Student: The target is the sensory transduction protein regX3 from Parabacteroides goldsteinii.

Target sequence: MEDTPNVELVYENLKMSVGNKKVLLNGEEIPFTKKEFEILRLFLENKNRVFTREEMLTRVWSDEVIVLDRTIDVNITRLRKKIGEYGKNIVTRLGYGYCFEG

Starting minibinder sequence: HLISKEEIIEATKIILEIYVKDAEKLGEKAEKFGEDLYKAYLKGDAERMTELMVDFFEKNGVSYDALLKFVNSFFKWIEENQ

Modelled complex:
């Protein structure tokens, strides 16, 4: 059985424990769905990189056969709300996709 | 073609009735929601429209599945009617 790496992804007061599947904002745990967690992980591992909707679908929704067009947009909206002030760091690049800028 | 306020409100109510159980119980909340969506539509602000939809469904305890269907149907309806 392979142990999950004890990786922490940190951006200021937003902290993600990959091994524990927890997200802390200003020291308080914020409940995340699996997809919200995977999106934030992707962003924090690849800050300042634009991901197209197709790339995000491939990386995050690879376990699903049928995904409605706006599913990614809904999850981004929910993620922005959950990470408080850091929601402004998730930037829409119209016509291209989404980026965590910071 | 710019979609009218009345058209947006009516589309909002119809699409809610399709995907949300007991949508008629929303009453004036559904009309106010449609008005807010119209304001964001006028500004061309699809992200604000999505935010309003998420907020409305969460406040009213409506399922994630219904939310996804509403969002996709509403934007498709806009595309087909402007």
């Amino acid at each position: 059985m392979e142990d999950t790496p004890n990786v922490e992804l940190v951006y200021e007061n937003l902290k993600m424990s990959v091994g524990n599947k927890k997200v802390l904002l200003n020291g308080e745990e914020i409940p995340f769905t699996k997809k919200e967690f995977e999106i934030l992980r992707l962003f924090l591992e690849n800050k300042n990189r634009v991901f197209t909707r197709e790339e995000m679908l491939t990386r995050v929704w690879s376990d699903e056969v049928i995904v409605l067009d706006r599913t990614i947009d809904v999850n981004i909206t929910r993620l922005r709300k959950k990470i408080g002030e850091y929601g402004k760091n998730i930037v829409t690049r119209l016509g291209y996709g989404y980026c965590f800028e910071g | 073609h710019l979609i009218s306020k009345e058209e947006i409100i009516e589309a909002t109510k119809i699409i809610l009735e399709i995907y949300v159980k007991d949508a008629e119980k929303l009453g004036e909340k559904a009309e106010k929601f449609g008005e807010d969506l119209y304001k964001a539509y006028l500004k061309g602000d699809a992200e604000r429209m999505t935010e309003l939809m998420v907020d409305f469904f969460e406040k009213n305890g409506v399922s994630y599945d219904a939310l996804l269907k509403f969002v996709n149907s509403f934007f498709k309806w806009i595309e087909e009617n402007q």

Tutor: Nothing here has been assayed; all structures and all effects on binding are a model's predictions.

Student: The binder's Glu47, in helix 3, forms a salt bridge with the target's Arg80 and lies against its Thr92, making a hydrogen bond there. Is E47T deleterious to binding?

Tutor: Yes, it is predicted to be deleterious, and the model cannot place this design reliably. Threonine is short and uncharged, so it probably cannot replace the link to Arg80. The starting design remains the template, meaning the best so far.

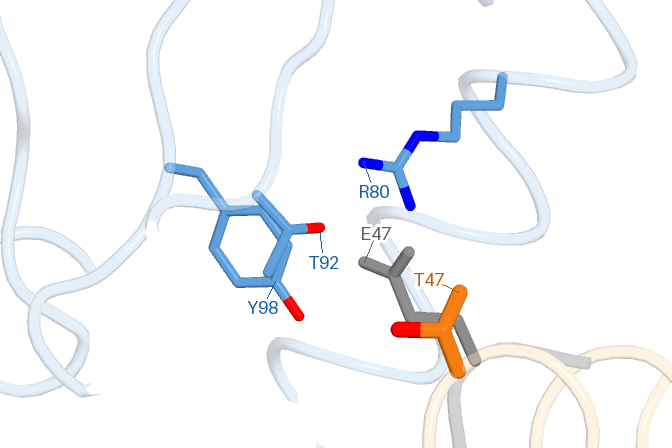
E47T near the target's Arg80, Thr92 and Tyr98, with the old side chain gray, the new one orange and target residues blue. In every panel, a dashed line is a polar contact in that particular model; only those that persist from model to model count as bonds in the text.

Student: Further along helix 3, Glu58 forms salt bridges with the target's Arg78 and Lys81. Were the binder to carry E58Q, how would it fare?

Tutor: Likely worse than the template, and its position on the target is uncertain. Glutamine keeps nearly the same shape but loses the negative charge, which suggests that the charge matters.

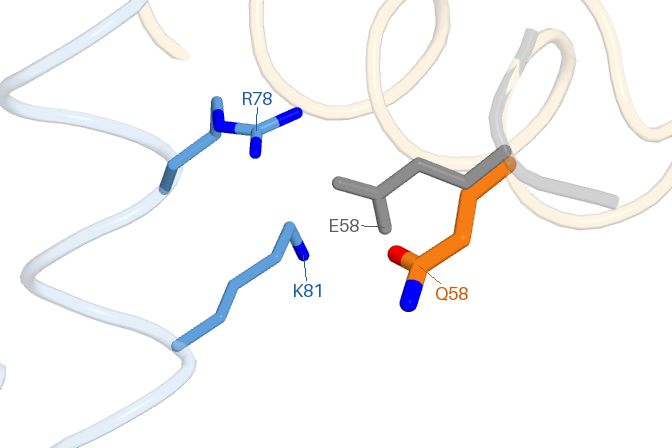
E58Q beside the target's Arg78 and Lys81.

Student: What verdict would you give E58L, replacing that same salt-bridging glutamate?

Tutor: Unfavourable; predicted binding goes down, with no dependable binding arrangement. Leucine could lie along the target's arginine and lysine side chains, but it offers their charged tips nothing.

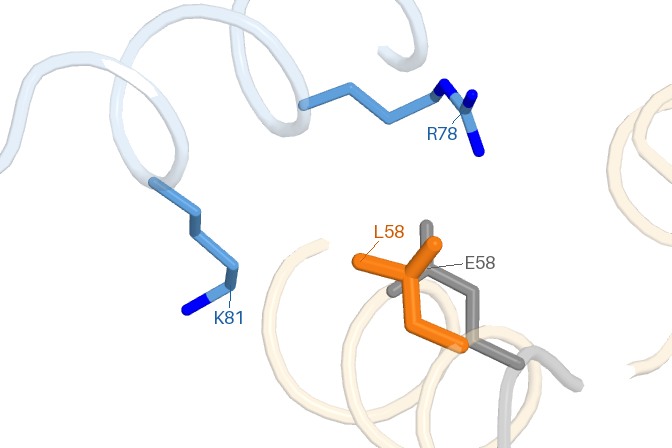
E58L with the target's Arg78 and Lys81.

Student: In the binder's helix 4, Leu67 rests against the target's Val74. Does the L67F design bind more tightly or more loosely than the template?

Tutor: More loosely, by prediction. The modelled complex is too uncertain to show new contacts, but a rigid, bulkier ring may not fit where leucine does.

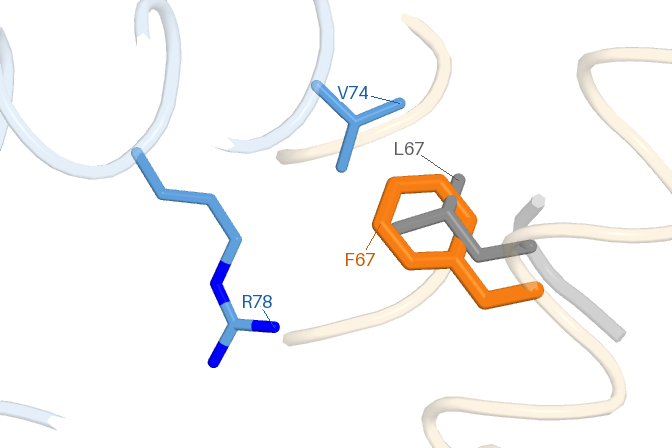
L67F near the target's Val74 and Arg78.

Student: Back at the binder's Glu58, paired with the target's Arg78 and Lys81, does E58Y improve affinity?

Tutor: No, predicted affinity drops, and the placement is again unreliable. Aromatic rings can interact well with positive groups, but here that apparently cannot substitute for a carboxylate.

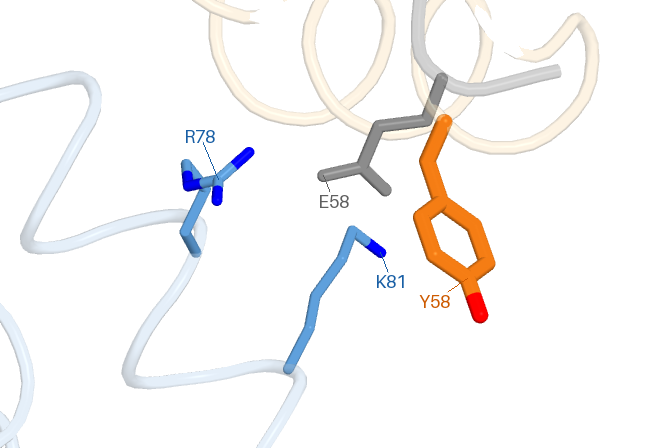
E58Y facing the target's Arg78 and Lys81.

Student: The binder's Thr50, in helix 3, touches the target's Val74 and Thr77. With T50F, does the binder become less sticky?

Tutor: No, it is predicted to be about equally sticky. Phe50 keeps Thr77 and trades Val74 for the target's Arg70 and Asp73, while the binder's Glu79 gains a salt bridge to Arg70. The gains and losses may cancel, and the template stays as it is.

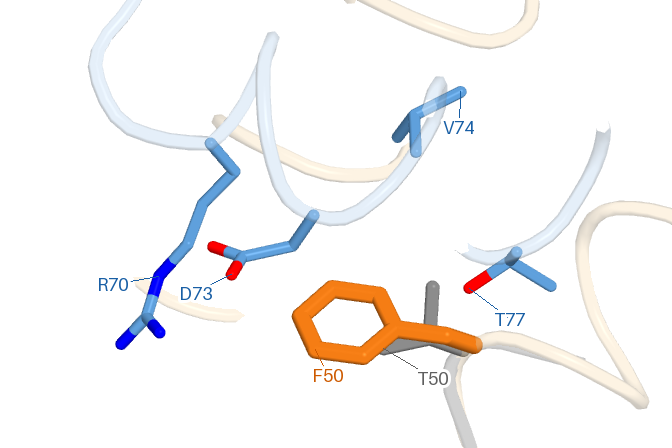
T50F among the target's Arg70, Asp73, Val74 and Thr77.

Student: Lys69, in the binder's helix 4, only grazes the target's Leu68. Is K69R deleterious?

Tutor: No, it is predicted to be neutral. Arginine brushes that leucine just as lightly, so exchanging one long positive side chain for another probably changes little at this edge. We keep lysine.

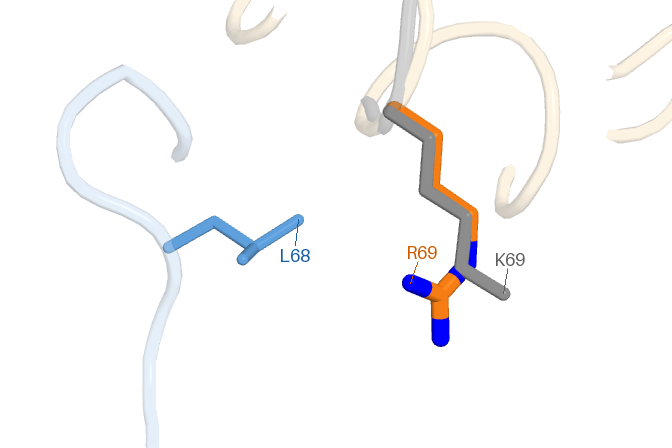
K69R near the target's Leu68.

Student: Ala46, in helix 3, makes no consistent contact with the target. Were the binder to carry A46D, how would it fare?

Tutor: Likely better than the template. Asp46 forms a salt bridge with the target's Arg70, whose side chain is already flanked by the binder's helix 4. Giving that positive charge a partner plausibly explains the gain. This design becomes the template.

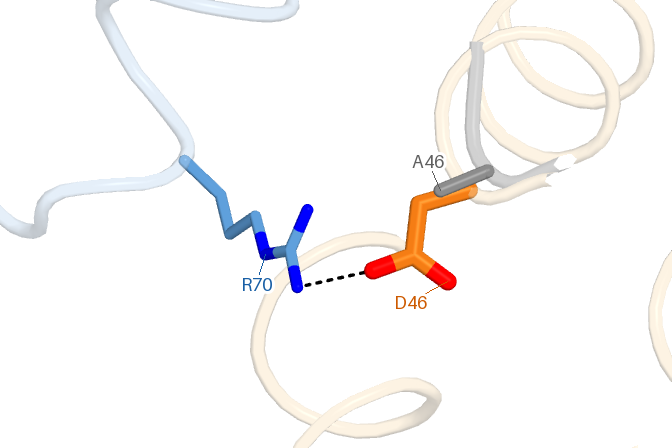
A46D and the target's Arg70.

Student: On this template, Glu58 still bridges to the target's Arg78 and Lys81. What is your verdict on E58R?

Tutor: Strongly unfavourable; predicted binding falls a long way, and no trustworthy complex emerges. Reversing the charge presumably turns attraction to those basic residues into repulsion.

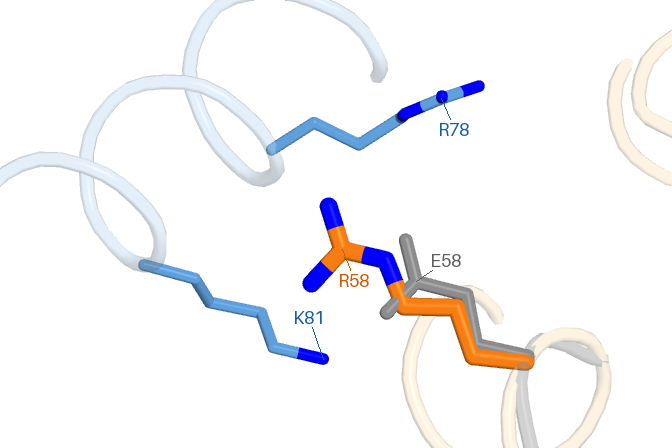
E58R laid onto the template's pose, with the target's Arg78 and Lys81.

Student: The binder's Asn72, in helix 4, sits against Leu68 and Arg70 in a target loop. Does N72E bind more tightly or more loosely?

Tutor: Neither; it is expected to bind about as well. Glu72 still touches that leucine and hydrogen-bonds to the backbone of the target's Asp69 and Arg70, but no longer lies against Arg70. Its charge also comes close to the negative Asp69, which may offset any benefit. Asparagine stays.

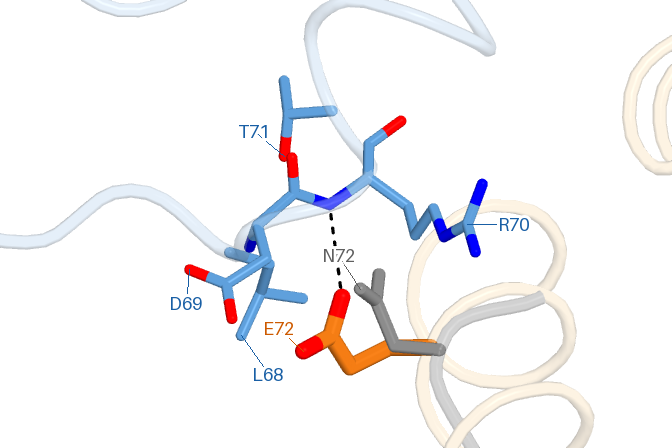
N72E beside the target's Leu68, Asp69, Arg70 and Thr71.

Student: Ile14, in the binder's helix 1, has no lasting contact with the target. Does I14K improve affinity?

Tutor: Yes, predicted affinity improves greatly. Lys14 does not engage the target either, so the contacts do not explain this. An effect on the binder's own fold or surface is possible, but that is a guess. The template now carries A46D and I14K.

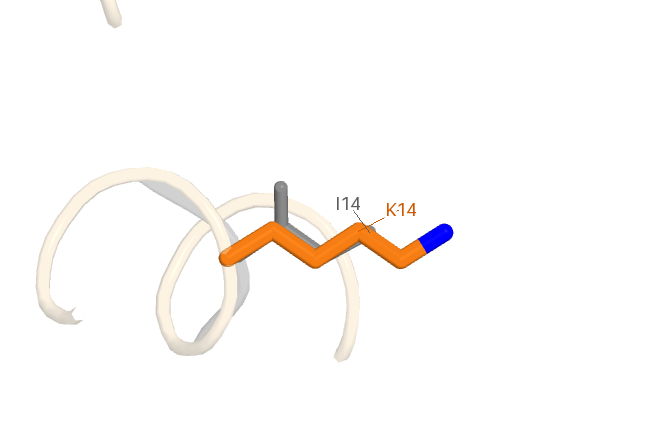
I14K, with no target residue close enough to be drawn.

Student: The binder's own Leu68, in helix 4, meets the target's Thr71 and Val74. Does L68V make it less sticky?

Tutor: No, it is about equally sticky in the model. Valine keeps those contacts and also touches the target's Leu68. Elsewhere, the binder's Thr50 loses the target's Val74, and its Tyr64 no longer rests on the target's Arg78. The smaller side chain seems to redistribute the packing without a net gain, so leucine stays.

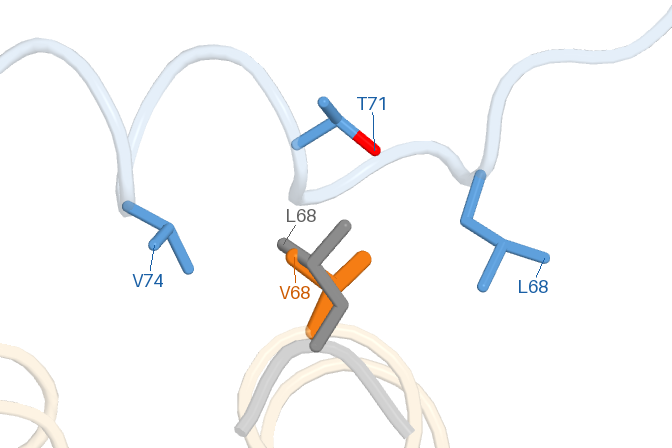
L68V with the target's Leu68, Thr71 and Val74.

Student: The binder's Glu51, in helix 3, leans on the target's Thr77. Is E51M deleterious?

Tutor: No, the prediction is neutral. Methionine touches the same threonine and picks up nothing new, suggesting that this contact does not need a negative charge. The template is unchanged.

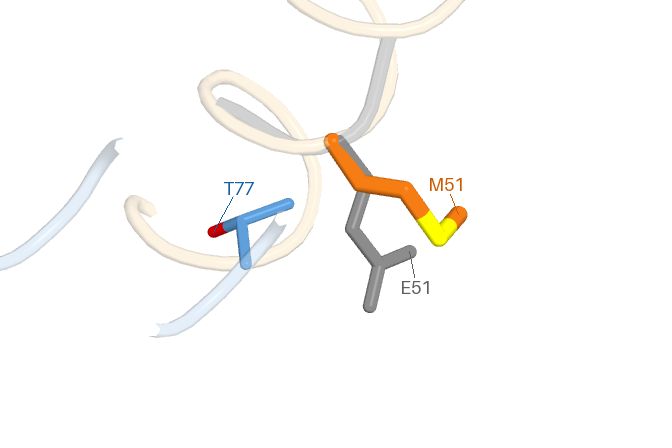
E51M against the target's Thr77.

Student: In the current template, Glu58 forms a salt bridge with the target's Lys81. How would a binder carrying E58K fare?

Tutor: Likely worse than the template. Lys58 finds no stable contact with the target. The binder's Glu51 now touches Lys81 and pairs with its charge, but evidently does not compensate. As with the other replacements here, losing the acid is the probable cost.

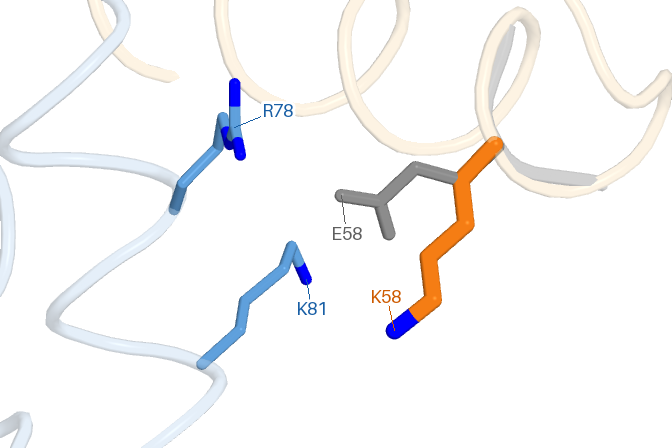
E58K near the target's Arg78 and Lys81.

Student: Phe75, in the binder's helix 4, lies against the target's Arg70. What verdict would you give F75Q?

Tutor: Unfavourable; computed binding goes down. Glutamine still touches Arg70, but the salt bridge from the binder's Asp46 to that arginine disappears. The flat aromatic ring may hold Arg70 where the aspartate can reach it, so one mutation can cost a contact on another helix.

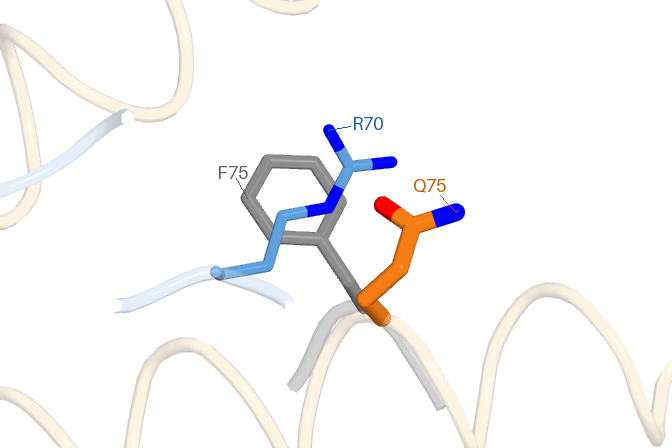
F75Q beside the target's Arg70.

Student: Now take E58R with I14K present, again replacing the glutamate paired with the target's Lys81. Does it bind more tightly or more loosely than the template?

Tutor: Far more loosely, according to the model, which cannot settle on a bound arrangement. The improved template does not rescue it, consistent with a positive charge being unwelcome beside the target's Arg78 and Lys81.

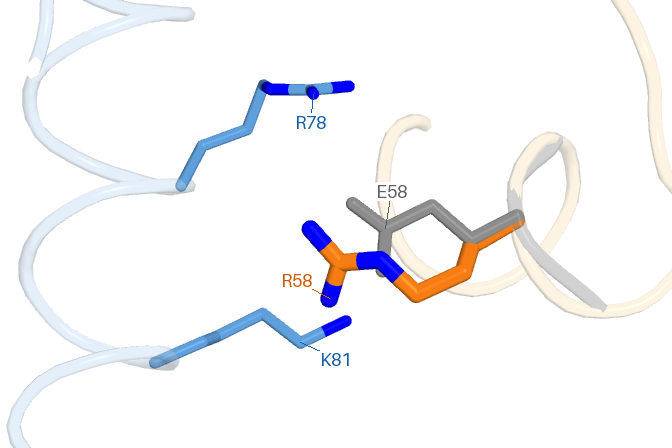
E58R superimposed on the current template's pose, alongside the target's Arg78 and Lys81.

Student: Returning to the binder's Glu51, which touches the target's Thr77, does E51Y improve affinity?

Tutor: Yes, predicted affinity improves. Tyr51 keeps Thr77 and extends to the target's Lys81, which the binder's Val54 now touches too. The broad ring probably supports the lysine's hydrocarbon stretch, a contact methionine does not make, while leaving its charged tip available to the binder's acids. This design becomes the template.

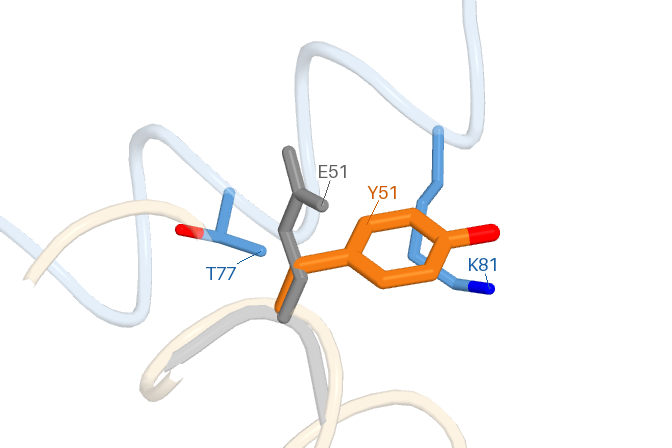
E51Y with the target's Thr77 and Lys81.

Student: Which design is best overall?

Tutor: The one carrying I14K, A46D and E51Y. It is predicted to bind far better than the starting design, and its interface is modelled with confidence.

Final sequence: HLISKEEIIEATKKILEIYVKDAEKLGEKAEKFGEDLYKAYLKGDDERMTYLMVDFFEKNGVSYDALLKFVNSFFKWIEENQ

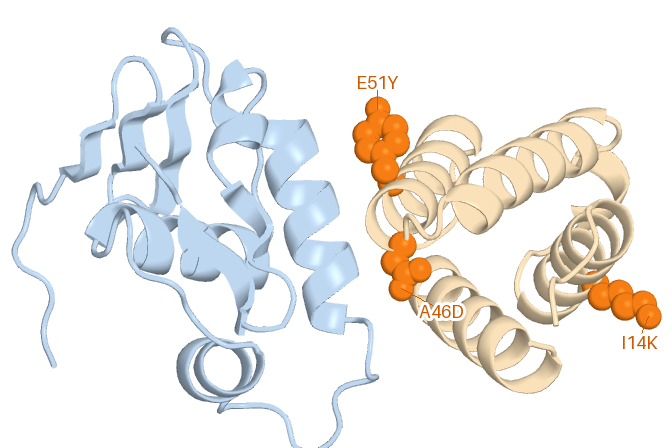
The whole final complex, with the target pale blue, the binder pale orange and the side chains that differ from the start as orange spheres.

Student: What does this target want from a binder?

Tutor: The predictions favor acids facing its basic residues, with hydrophobic packing between them. On the binder's helix 3, Asp46 pairs with the target's Arg70, Glu47 with Arg80, and Asp55 and Glu58 with Lys81. Every replacement tried at 58 does worse, arginine most of all.

The target's Val74 and Thr77 are covered by the binder's Thr50, Val54, Leu67, Leu68 and Val71, where extra bulk brings no predicted gain at 50 and a loss at 67. Aromatic rings suit the flanks: the binder's Tyr51 against the target's Lys81, and Phe75 against Arg70. The binder's Tyr64 also rests on the target's Arg78 and hydrogen-bonds to Asn75, while its Asn72 hydrogen-bonds to the target's loop backbone. Away from the interface, lysine is favored at binder position 14, for reasons that remain unclear.

The predictions argue against removing the acid at 47 or 58, putting a positive charge at 58, enlarging Leu67 to phenylalanine, or giving up the ring at 75.